# Nanobody variants against a DnaJ domain-containing protein

The target is a DnaJ domain-containing protein from Oceanospirillaceae.

Target sequence: MHNPIIAIALATLRKHPTGFDEYTLIKAAEFAGIFDAINSPPELALFQKHFLTMNALYQLQASFWEDEQLYLSISAMHIYLESHLETHLETQHINAADFISSDTTTQTLPQQSRNEALSSYYLDWSQYDNADEASVSQLLNSFWERFLNPQQYNEALAVLEISEQSPDKITIKRQFRQLAAQHHPDKGGDPDTFIAIREAYELLT

Starting nanobody, numbered sequentially: QLQLVESGGGLVQAGGSMRLSCAASRNIEFANMGWHRQAPGKQRELVAKINFDSTNYADSVKGRFTISRDNTKNTVYLQMNSLKVEDTAVYYCAAAPSFHVWIYWGQGTQVTVSS

Co-folded model of the target and the binder:
């Protein structure tokens, strides 16, 4: 299926060589009239816009990698093509590490694993087709309950095998890298265990 | 990167009021926003959250605290009324872009309620 947001995302990448956030792309698509047919209640409408936007980005990521060997990095607050960012920052004499978030500047293994799970989700149109107001509202609330429950915070520390009550980000990242490497599906690790390690890391950072 | 900067904390007498602000470095229209607090020797707990127009509060603060936001200023507020000594804590702003697992935290602002 052709996603009309792909062309808009390409234009947005050219306009913002240091990257942009999801909000910027959703607004660009909205201005182009892409979402005019969405008449859903607010939470479902936002999910539909979010999913269509992320679907376009992951399709682009695949084609950039397959066709040009270029990596499109995708996160909520920073979407950028690595070659564009590196070239632009070198032109401005800026160290790329100072600009890129900690979860994108370190070991590639955690980044690849997060990306593979997210790519699988957003390229699966059944996630879009099956969503309704109740399931989307539950998804939004479950995020906060998972994070806001002190039990979940302590369980996330346990998943990462961290015994300190208030570990620093360096400790959390180190444990994540070790466990993610050990349990990676490419090395025969259990996918459910790997996903749990990733989710614990996301909750704690 | 989303940066969150809290302000408005300080010392206040019991029964008083205080408003905390959290300035975000990017647009927060599509983000879940919340305030958490951590009292000495206790675990961090949710105080209030807001998503679109939907708000939720911890039982200990219902009727006394109000969360609100101004998307034109990328700022979230916590209005705290009828403050009690047990409200003494470090208050943290948190942001989670909708449908993402990322959580961004501020550095926190101290609120001290004296009798």
């Amino acid at each position: 299926m052709h996603n009309p947001i792909i062309a808009i995302a390409l234009a947005t990448l050219r306009k913002h060589p240091t990257g942009f956030d999801e909000y910027t792309l959703i607004k660009a698509a909205e201005f182009a009239g892409i979402f005019d047919a969405i008449n859903s209640p607010p939470e479902l409408a936002l999910f539909q816009k979010h999913f269509l936007t992320m679907n376009a980005l992951y399709q682009l990521q695949a084609s950039f990698w397959e066709d040009e060997q270029l990596y499109l990095s995708i996160s909520a607050m920073h979407i950028y093509l690595e070659s564009h960012l590196e070239t632009h920052l070198e032109t401005q004499h800026i160290n790329a590490a100072d600009f890129i978030s900690s979860d994108t500047t370190t070991q590639t293994l955690p980044q690849q694993s997060r990306n593979e799970a997210l790519s699988s989700y957003y390229l699966d149109w059944s996630q879009y087709d099956n969503a309704d107001e109740a399931s989307v509202s539950q998804l939004l609330n479950s995020f906060w309950e998972r994070f806001l429950n002190p039990q979940q915070y302590n369980e996330a520390l346990a998943v990462l095998e961290i015994s300190e009550q208030s570990p620093d980000k360096i400790t959390i990242k180190r444990q994540f890298r070790q466990l993610a490497a050990q349990h990676h599906p490419d090395k025969g690790g259990d996918p459910d265990t790997f996903i749990a390690i990733r989710e614990a890391y996301e909750l704690l950072t | 990167q989303l940066q969150l900067v809290e302000s408005g904390g300080g010392l206040v007498q019991a029964g008083g009021s205080m408003r905390l602000s959290c300035a975000a470095s990017r647009n927060i229209e599509f983000a879940n926003m919340g305030w958490h607090r951590q009292a000495p020797g206790k675990q961090r707990e949710l105080v209030a959250k807001i998503n679109f127009d939907s708000t939720n509060y911890a039982d200990s603060v219902k009727g006394r605290f109000t969360i609100s936001r101004d998307n034109t200023k990328n700022t979230v507020y916590l209005q705290m009324n009828s403050l009690k000594v047990e409200d003494t804590a470090v208050y943290y702003c948190a942001a989670a872009p909708s449908f993402h697992v990322w959580i961004y935290w501020g550095q926190g602002t101290q609120v001290t309620v004296s009798s």

The structures and binding effects described here may be believable, but all are computed rather than measured.

1. In the binder's CDR3, Ala96 rests on target Trp144, while His100 hydrogen-bonds to target Glu22 and touches His50, Met54 and Ala76. Is the p.Ala96Trp, p.His100Leu variant predicted to bind more strongly or more weakly than the starting design? Far more weakly. No reliable complex emerges. Crowding at 96 or the loss of histidine's hydrogen bond could be responsible.

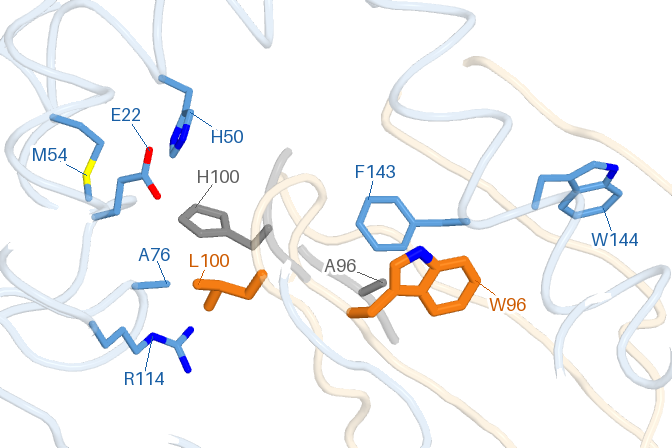
The p.Ala96Trp and p.His100Leu changes, with old side chains gray, new ones orange, and target residues including Glu22, His50 and Trp144 blue. In every panel, a dashed line is a polar contact in that particular model; the text follows the consensus of the predictions, so the two can differ.

2. Can you tell whether p.His100Gly alone, which removes the side chain reaching target Glu22 and His50, makes predicted binding less or more avid? Far less avid. The binder's placement is uncertain, but glycine probably leaves a gap and loosens CDR3.

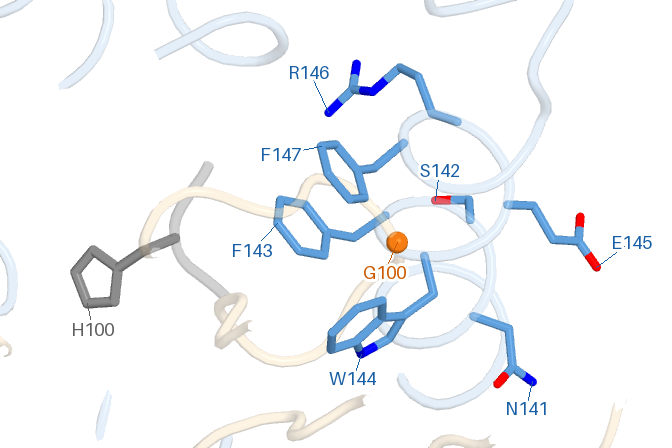
The p.His100Gly variant overlaid on the earlier design's position, with target residues Asn141 through Phe147.

3. Binder Lys49, in CDR2, lies against target Trp144. Judge the p.Lys49Ala variant: does predicted binding drop? Yes, it drops. The new contacts are unclear, though a methyl group presumably cannot cover the indole ring as lysine's long chain does.

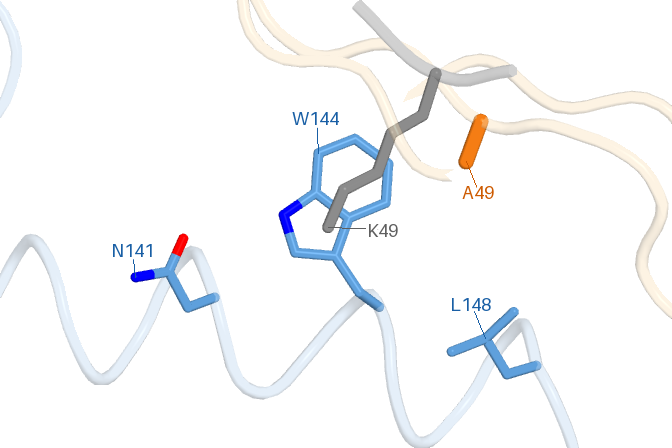
The p.Lys49Ala change with target Asn141, Trp144 and Leu148.

4. Binder Ile103, in CDR3, leans on target Phe147. Could you check whether p.Ile103Leu gives the target a stronger predicted partner? No, a far weaker one. The variant finds no dependable placement. Both side chains are equally large and nonpolar, so leucine's different branching may fit poorly here.

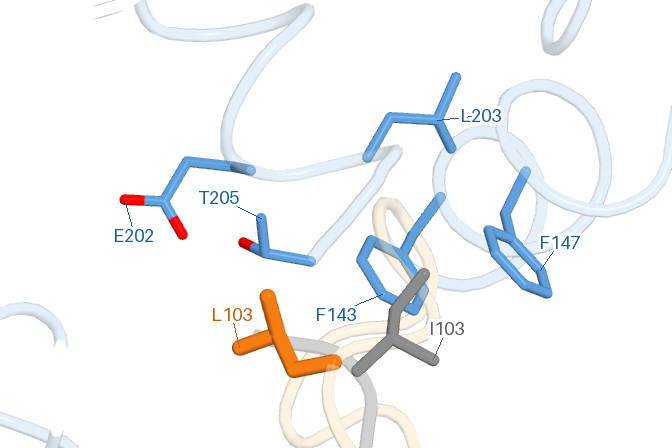
The p.Ile103Leu variant superimposed on the earlier design, with target Phe143, Phe147 and Glu202.

5. Binder Asn51, in CDR2, only grazes target Glu43 and Leu140. Is the p.Asn51Ser variant a stronger or weaker binder than the best design so far? Weaker, by prediction. Its bound arrangement is unresolved, but the shorter serine may give up what little contact asparagine makes.

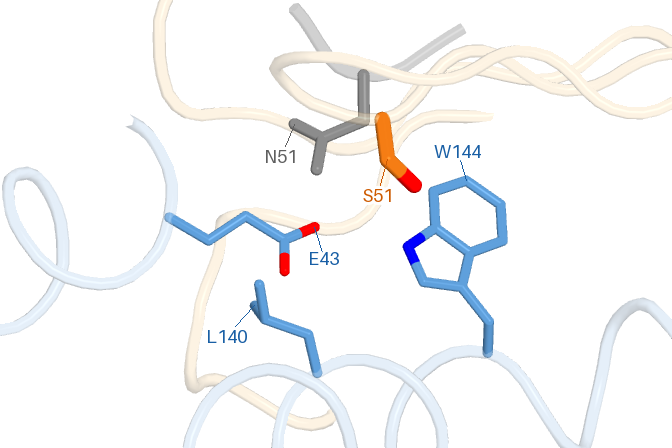
The p.Asn51Ser change with target Glu43, Leu140 and Trp144.

6. Binder Phe30, in CDR1, nestles among target Tyr23, Ile26 and Leu46. Would you say the p.Phe30Asp variant binds less or more avidly? Far less avidly, the prediction says. No trustworthy interface forms, probably because a small charged group is costly to bury in the hydrophobic patch that the ring covers.

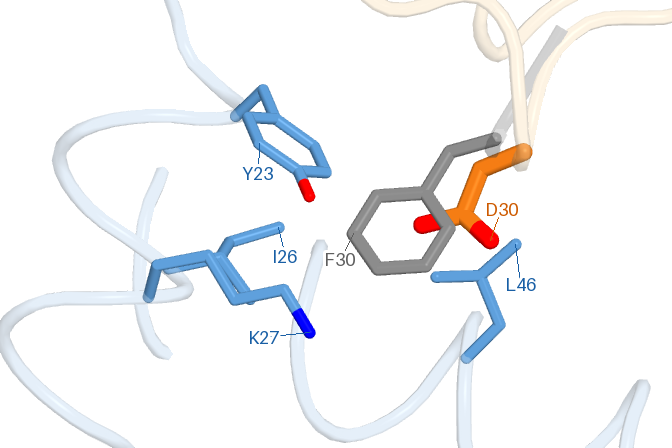
The p.Phe30Asp variant set onto the earlier design's position, with target Tyr23, Ile26, Lys27 and Leu46.

7. Binder Ala96 meets target Trp144, and binder Phe99, also in CDR3, fills a pocket of target Leu46, Phe47, His50, Val136, Leu139 and Leu140. Judge p.Ala96Tyr with p.Phe99Val: does computed binding drop? Yes, steeply. The complex cannot be modelled with confidence. Valine may underfill the pocket or tyrosine may crowd its neighbours, and the pairing leaves the cause open.

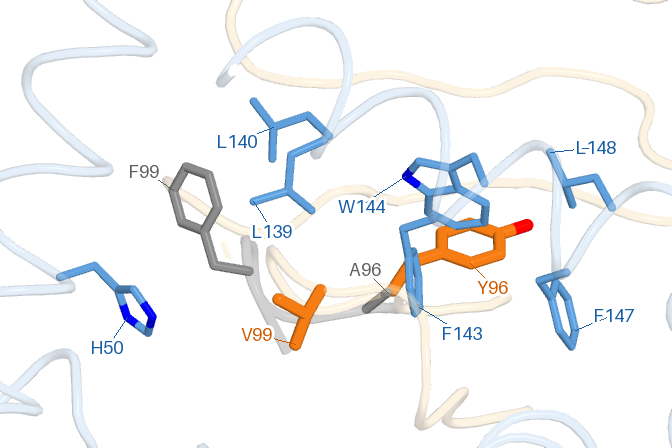
The p.Ala96Tyr, p.Phe99Val variant overlaid on the earlier design, with target His50, Leu139, Leu140 and Trp144.

8. Binder Asn51 still just brushes target Glu43 and Leu140. Could you work out whether p.Asn51Leu gives the target a stronger partner? Yes, a stronger predicted partner, which replaces the starting design as the best design so far. Leucine settles against both residues, suggesting that this site rewards nonpolar reach. Elsewhere, binder Glu29 gains a salt bridge to target Lys27, while binder Phe52 and Trp102 lose touch with target Glu43 and Glu202, respectively.

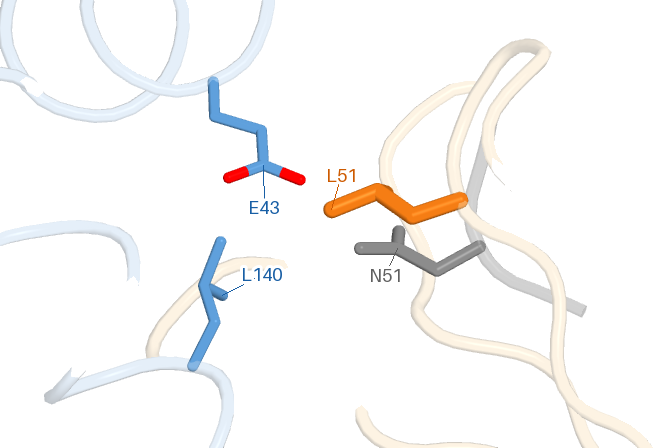
The p.Asn51Leu change with target Glu43 and Leu140.

9. In this design, binder Ala96 sits against target Phe147. Is the p.Ala96Asn variant expected to be a stronger or weaker binder? Far stronger, and the change is kept. The binder shifts, bringing Asn96 against target Phe143 and letting its Lys49 hydrogen-bond to target Asn141. Binder His36 leaves target Phe147, and binder Phe99 leaves target Phe143. A modestly larger side chain may seat the whole binder better, although these contacts hardly explain so large a gain.

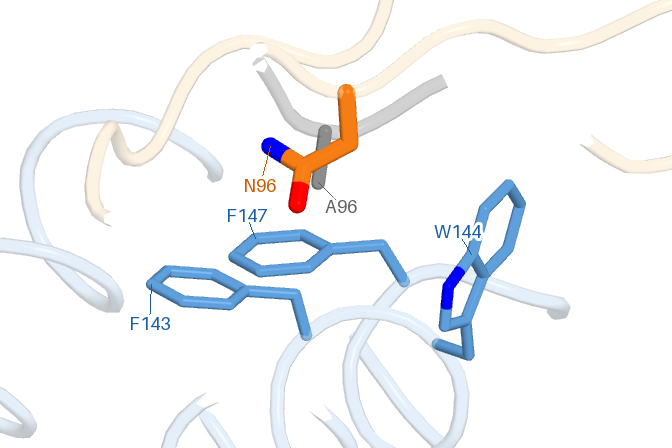
The p.Ala96Asn change with target Phe143, Trp144 and Phe147.

10. Binder Gly34, in CDR1, scarcely reaches target Trp144, and binder Asn96 now touches target Phe143. May I ask whether p.Gly34Leu with p.Asn96Asp binds less or more avidly? Far less avidly, as modelled. No convincing complex results. Leucine may lack room, or aspartate may bury a charge beside aromatic rings.

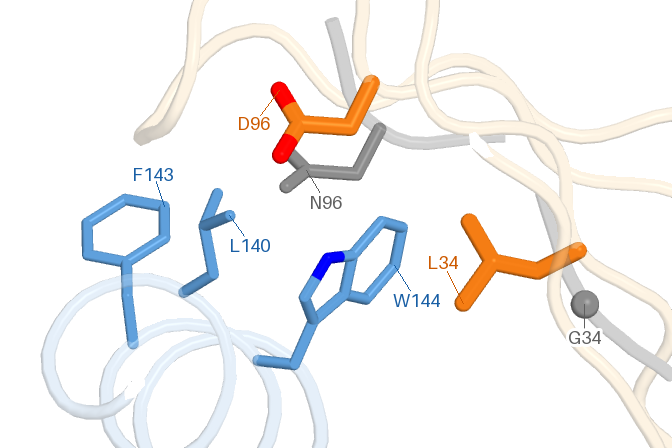
The p.Gly34Leu and p.Asn96Asp changes with target Leu140, Phe143 and Trp144.

11. Binder Glu29, in CDR1, lies along target Tyr23, hydrogen-bonds to it, and forms a salt bridge with target Lys27. Judge p.Glu29Asp: does predicted binding drop? Yes, sharply. Aspartate keeps the Tyr23 interactions but loses the salt bridge, probably because it is one carbon shorter. A new hydrogen bond from binder Asn32 to target Trp144 does not compensate, nor do added CDR3 contacts with target Phe143 and Leu203.

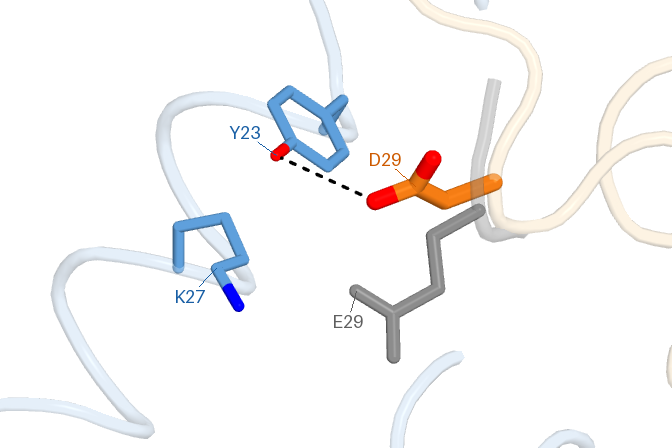
The p.Glu29Asp change with target Tyr23 and Lys27.

12. Binder Ile103 still rests on target Phe147. If you have a moment, does p.Ile103Gly give the target a stronger predicted partner? No, a weaker one. Glycine hardly reaches the ring. The lost nonpolar contact seems to outweigh gains elsewhere, including hydrogen bonds from binder Arg26 to the target's Met77 backbone and from binder Asn32 to target Trp144.

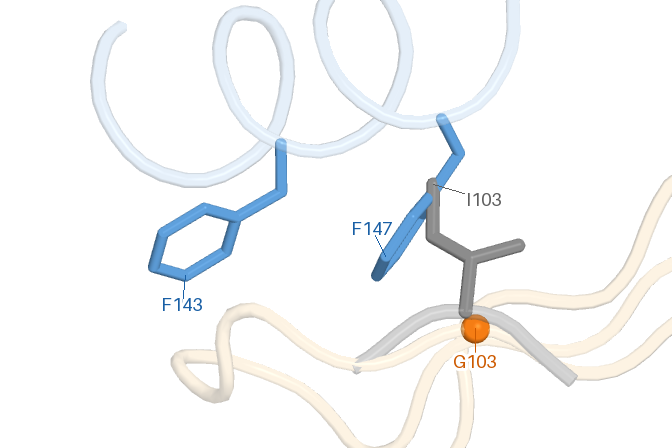
The p.Ile103Gly change with target Phe143 and Phe147.

13. Binder Asn27, in CDR1, both touches and hydrogen-bonds to target Tyr23. Is the p.Asn27Ile variant a stronger or weaker binder than the best design so far? Far weaker, by prediction. Isoleucine keeps the contact but not the hydrogen bond, and binder Glu29 loses its salt bridge to target Lys27. These polar links probably matter more than the new contacts of binder Gln1 with target Ser101 and binder Ile103 with target Trp144.

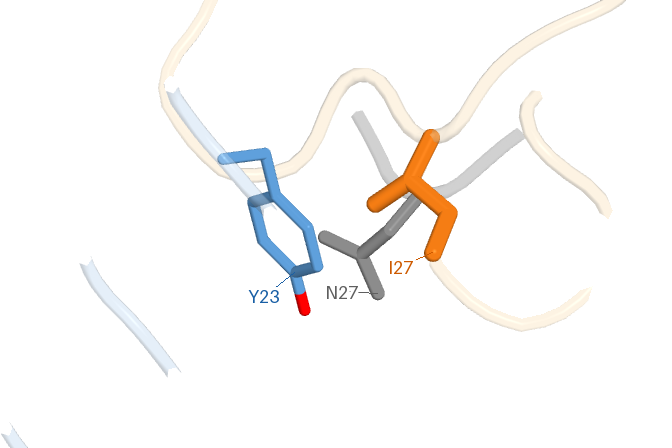
The p.Asn27Ile change with target Tyr23.

14. Binder Phe99 occupies its largely hydrophobic pocket, and neighbouring His100 bonds to target Glu22 while touching His50 and Ala76. Can you tell whether p.Phe99Lys with p.His100Ile binds less or more avidly? Far less avidly, as computed. Where the variant sits is uncertain. A charge in the pocket and a missing hydrogen bond are both plausible causes.

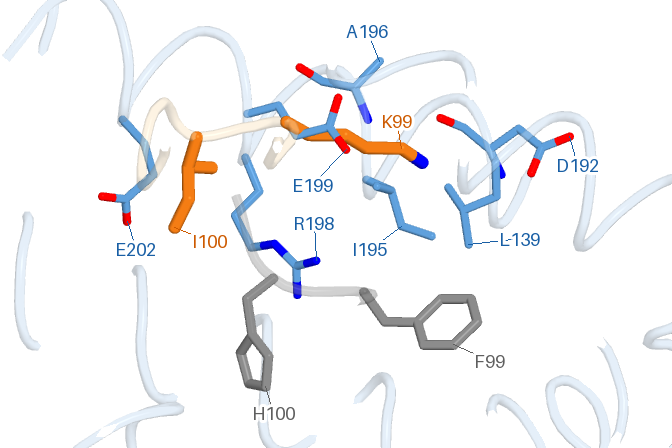
The p.Phe99Lys, p.His100Ile variant superimposed on the earlier design, with target Leu139, Ile195, Glu199 and Glu202.

15. Binder Phe52, in CDR2, covers target Pro42 and Leu46, and that leucine also lines the pocket around binder Phe99. Judge p.Phe52Val with p.Phe99Val: does expected binding drop? Yes, greatly. The model offers no reliable interface. Shrinking both rings probably strips away hydrophobic contact, though neither change is tested alone.

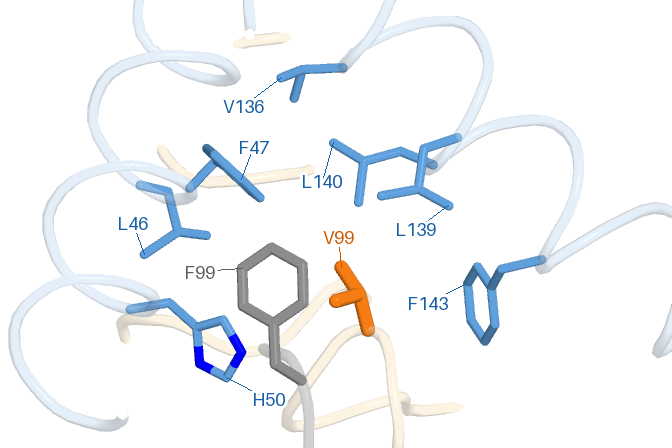
The p.Phe99Val change with target Leu46, Phe47, His50, Val136, Leu139 and Leu140.

16. In the binder's CDR3, Val101 contacts target Phe143 and Glu202, and Trp102 also meets that glutamate. Could you check whether p.Val101Pro with p.Trp102Asn gives the target a stronger partner? Yes, a stronger predicted partner, and both changes carry forward. Pro101 stays on Phe143, while Asn102 only skims Glu202. Binder His36 and His100 regain target Phe147 and Met54, respectively, and binder Leu51 parts from target Glu43. Proline may stiffen the loop, or shedding tryptophan may let it settle, but neither can be credited separately.

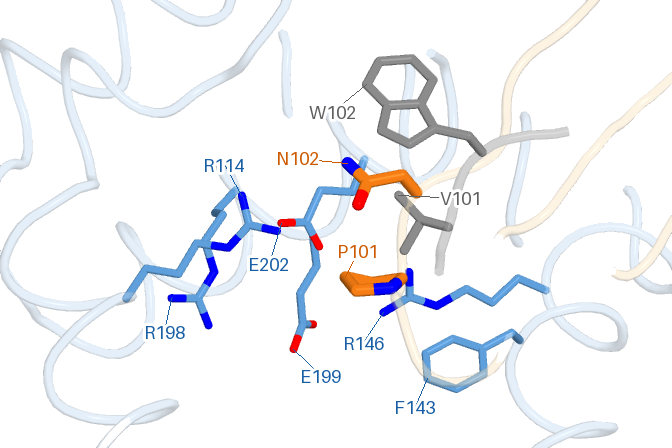
The p.Val101Pro and p.Trp102Asn changes with target Phe143, Arg146 and Glu202.

17. Binder His100 hydrogen-bonds to target Glu22 amid His50, Met54 and Ala76. Is the p.His100Leu variant a stronger or weaker binder than the best design so far? Weaker, the prediction says. Leucine touches target Met54, Ser75, Ala76, Leu118 and Tyr122, and binder Ser98 now bonds to Glu22. Binder His36 loses target Phe147, and binder Pro97 loses target Ala76. Histidine likely suits this partly polar site because it both fills space and makes a hydrogen bond.

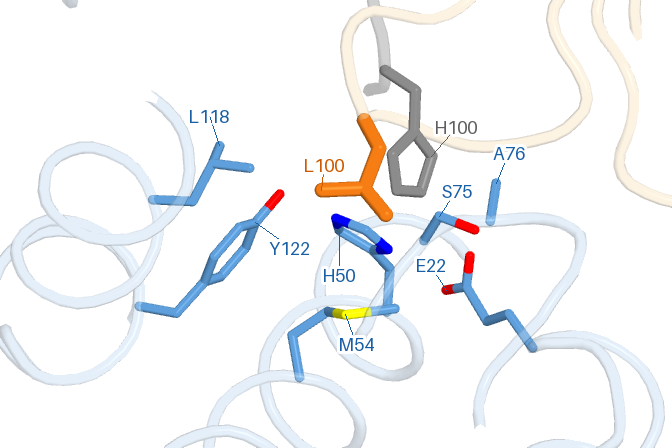
The p.His100Leu change with target Glu22, His50, Met54, Ala76 and Tyr122.

The best design overall carries p.Asn51Leu, p.Ala96Asn, p.Val101Pro and p.Trp102Asn. Its interface is modelled with confidence, and it is predicted to bind far more strongly than the start.

Final sequence: QLQLVESGGGLVQAGGSMRLSCAASRNIEFANMGWHRQAPGKQRELVAKILFDSTNYADSVKGRFTISRDNTKNTVYLQMNSLKVEDTAVYYCAANPSFHPNIYWGQGTQVTVSS

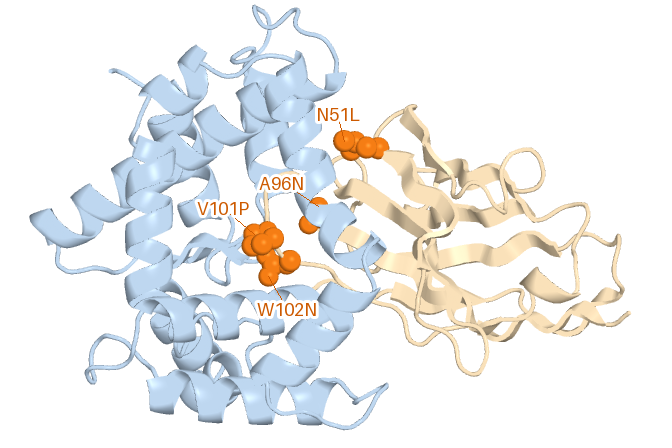
The whole final complex, with the target pale blue, the binder pale orange, and side chains that differ from the start as orange spheres.

The predictions favor a binder that covers this target's hydrophobic patches with well-fitted side chains. Binder Phe30 supplies a ring for the patch around target Tyr23, and binder Phe99 fills the pocket around target Phe47 and Leu139, although Phe99 is only ever changed alongside another residue. Along the target helix bearing Leu140, Phe143, Trp144 and Phe147, the favored binder residues are a nonpolar Leu51, a long Lys49, a modestly sized Asn96 and a beta-branched Ile103, with Pro101 and Asn102 as a pair.

They also favor precise polar partners: binder Asn27 for target Tyr23, binder Glu29 for target Lys27, and binder His100 for target Glu22. They argue against a negative charge at binder position 30, shorter side chains at 29, 49, 51, 100 or 103, and, less certainly, large rings at 96. Even swaps that look conservative, such as p.Glu29Asp and p.Ile103Leu, carry a large predicted cost.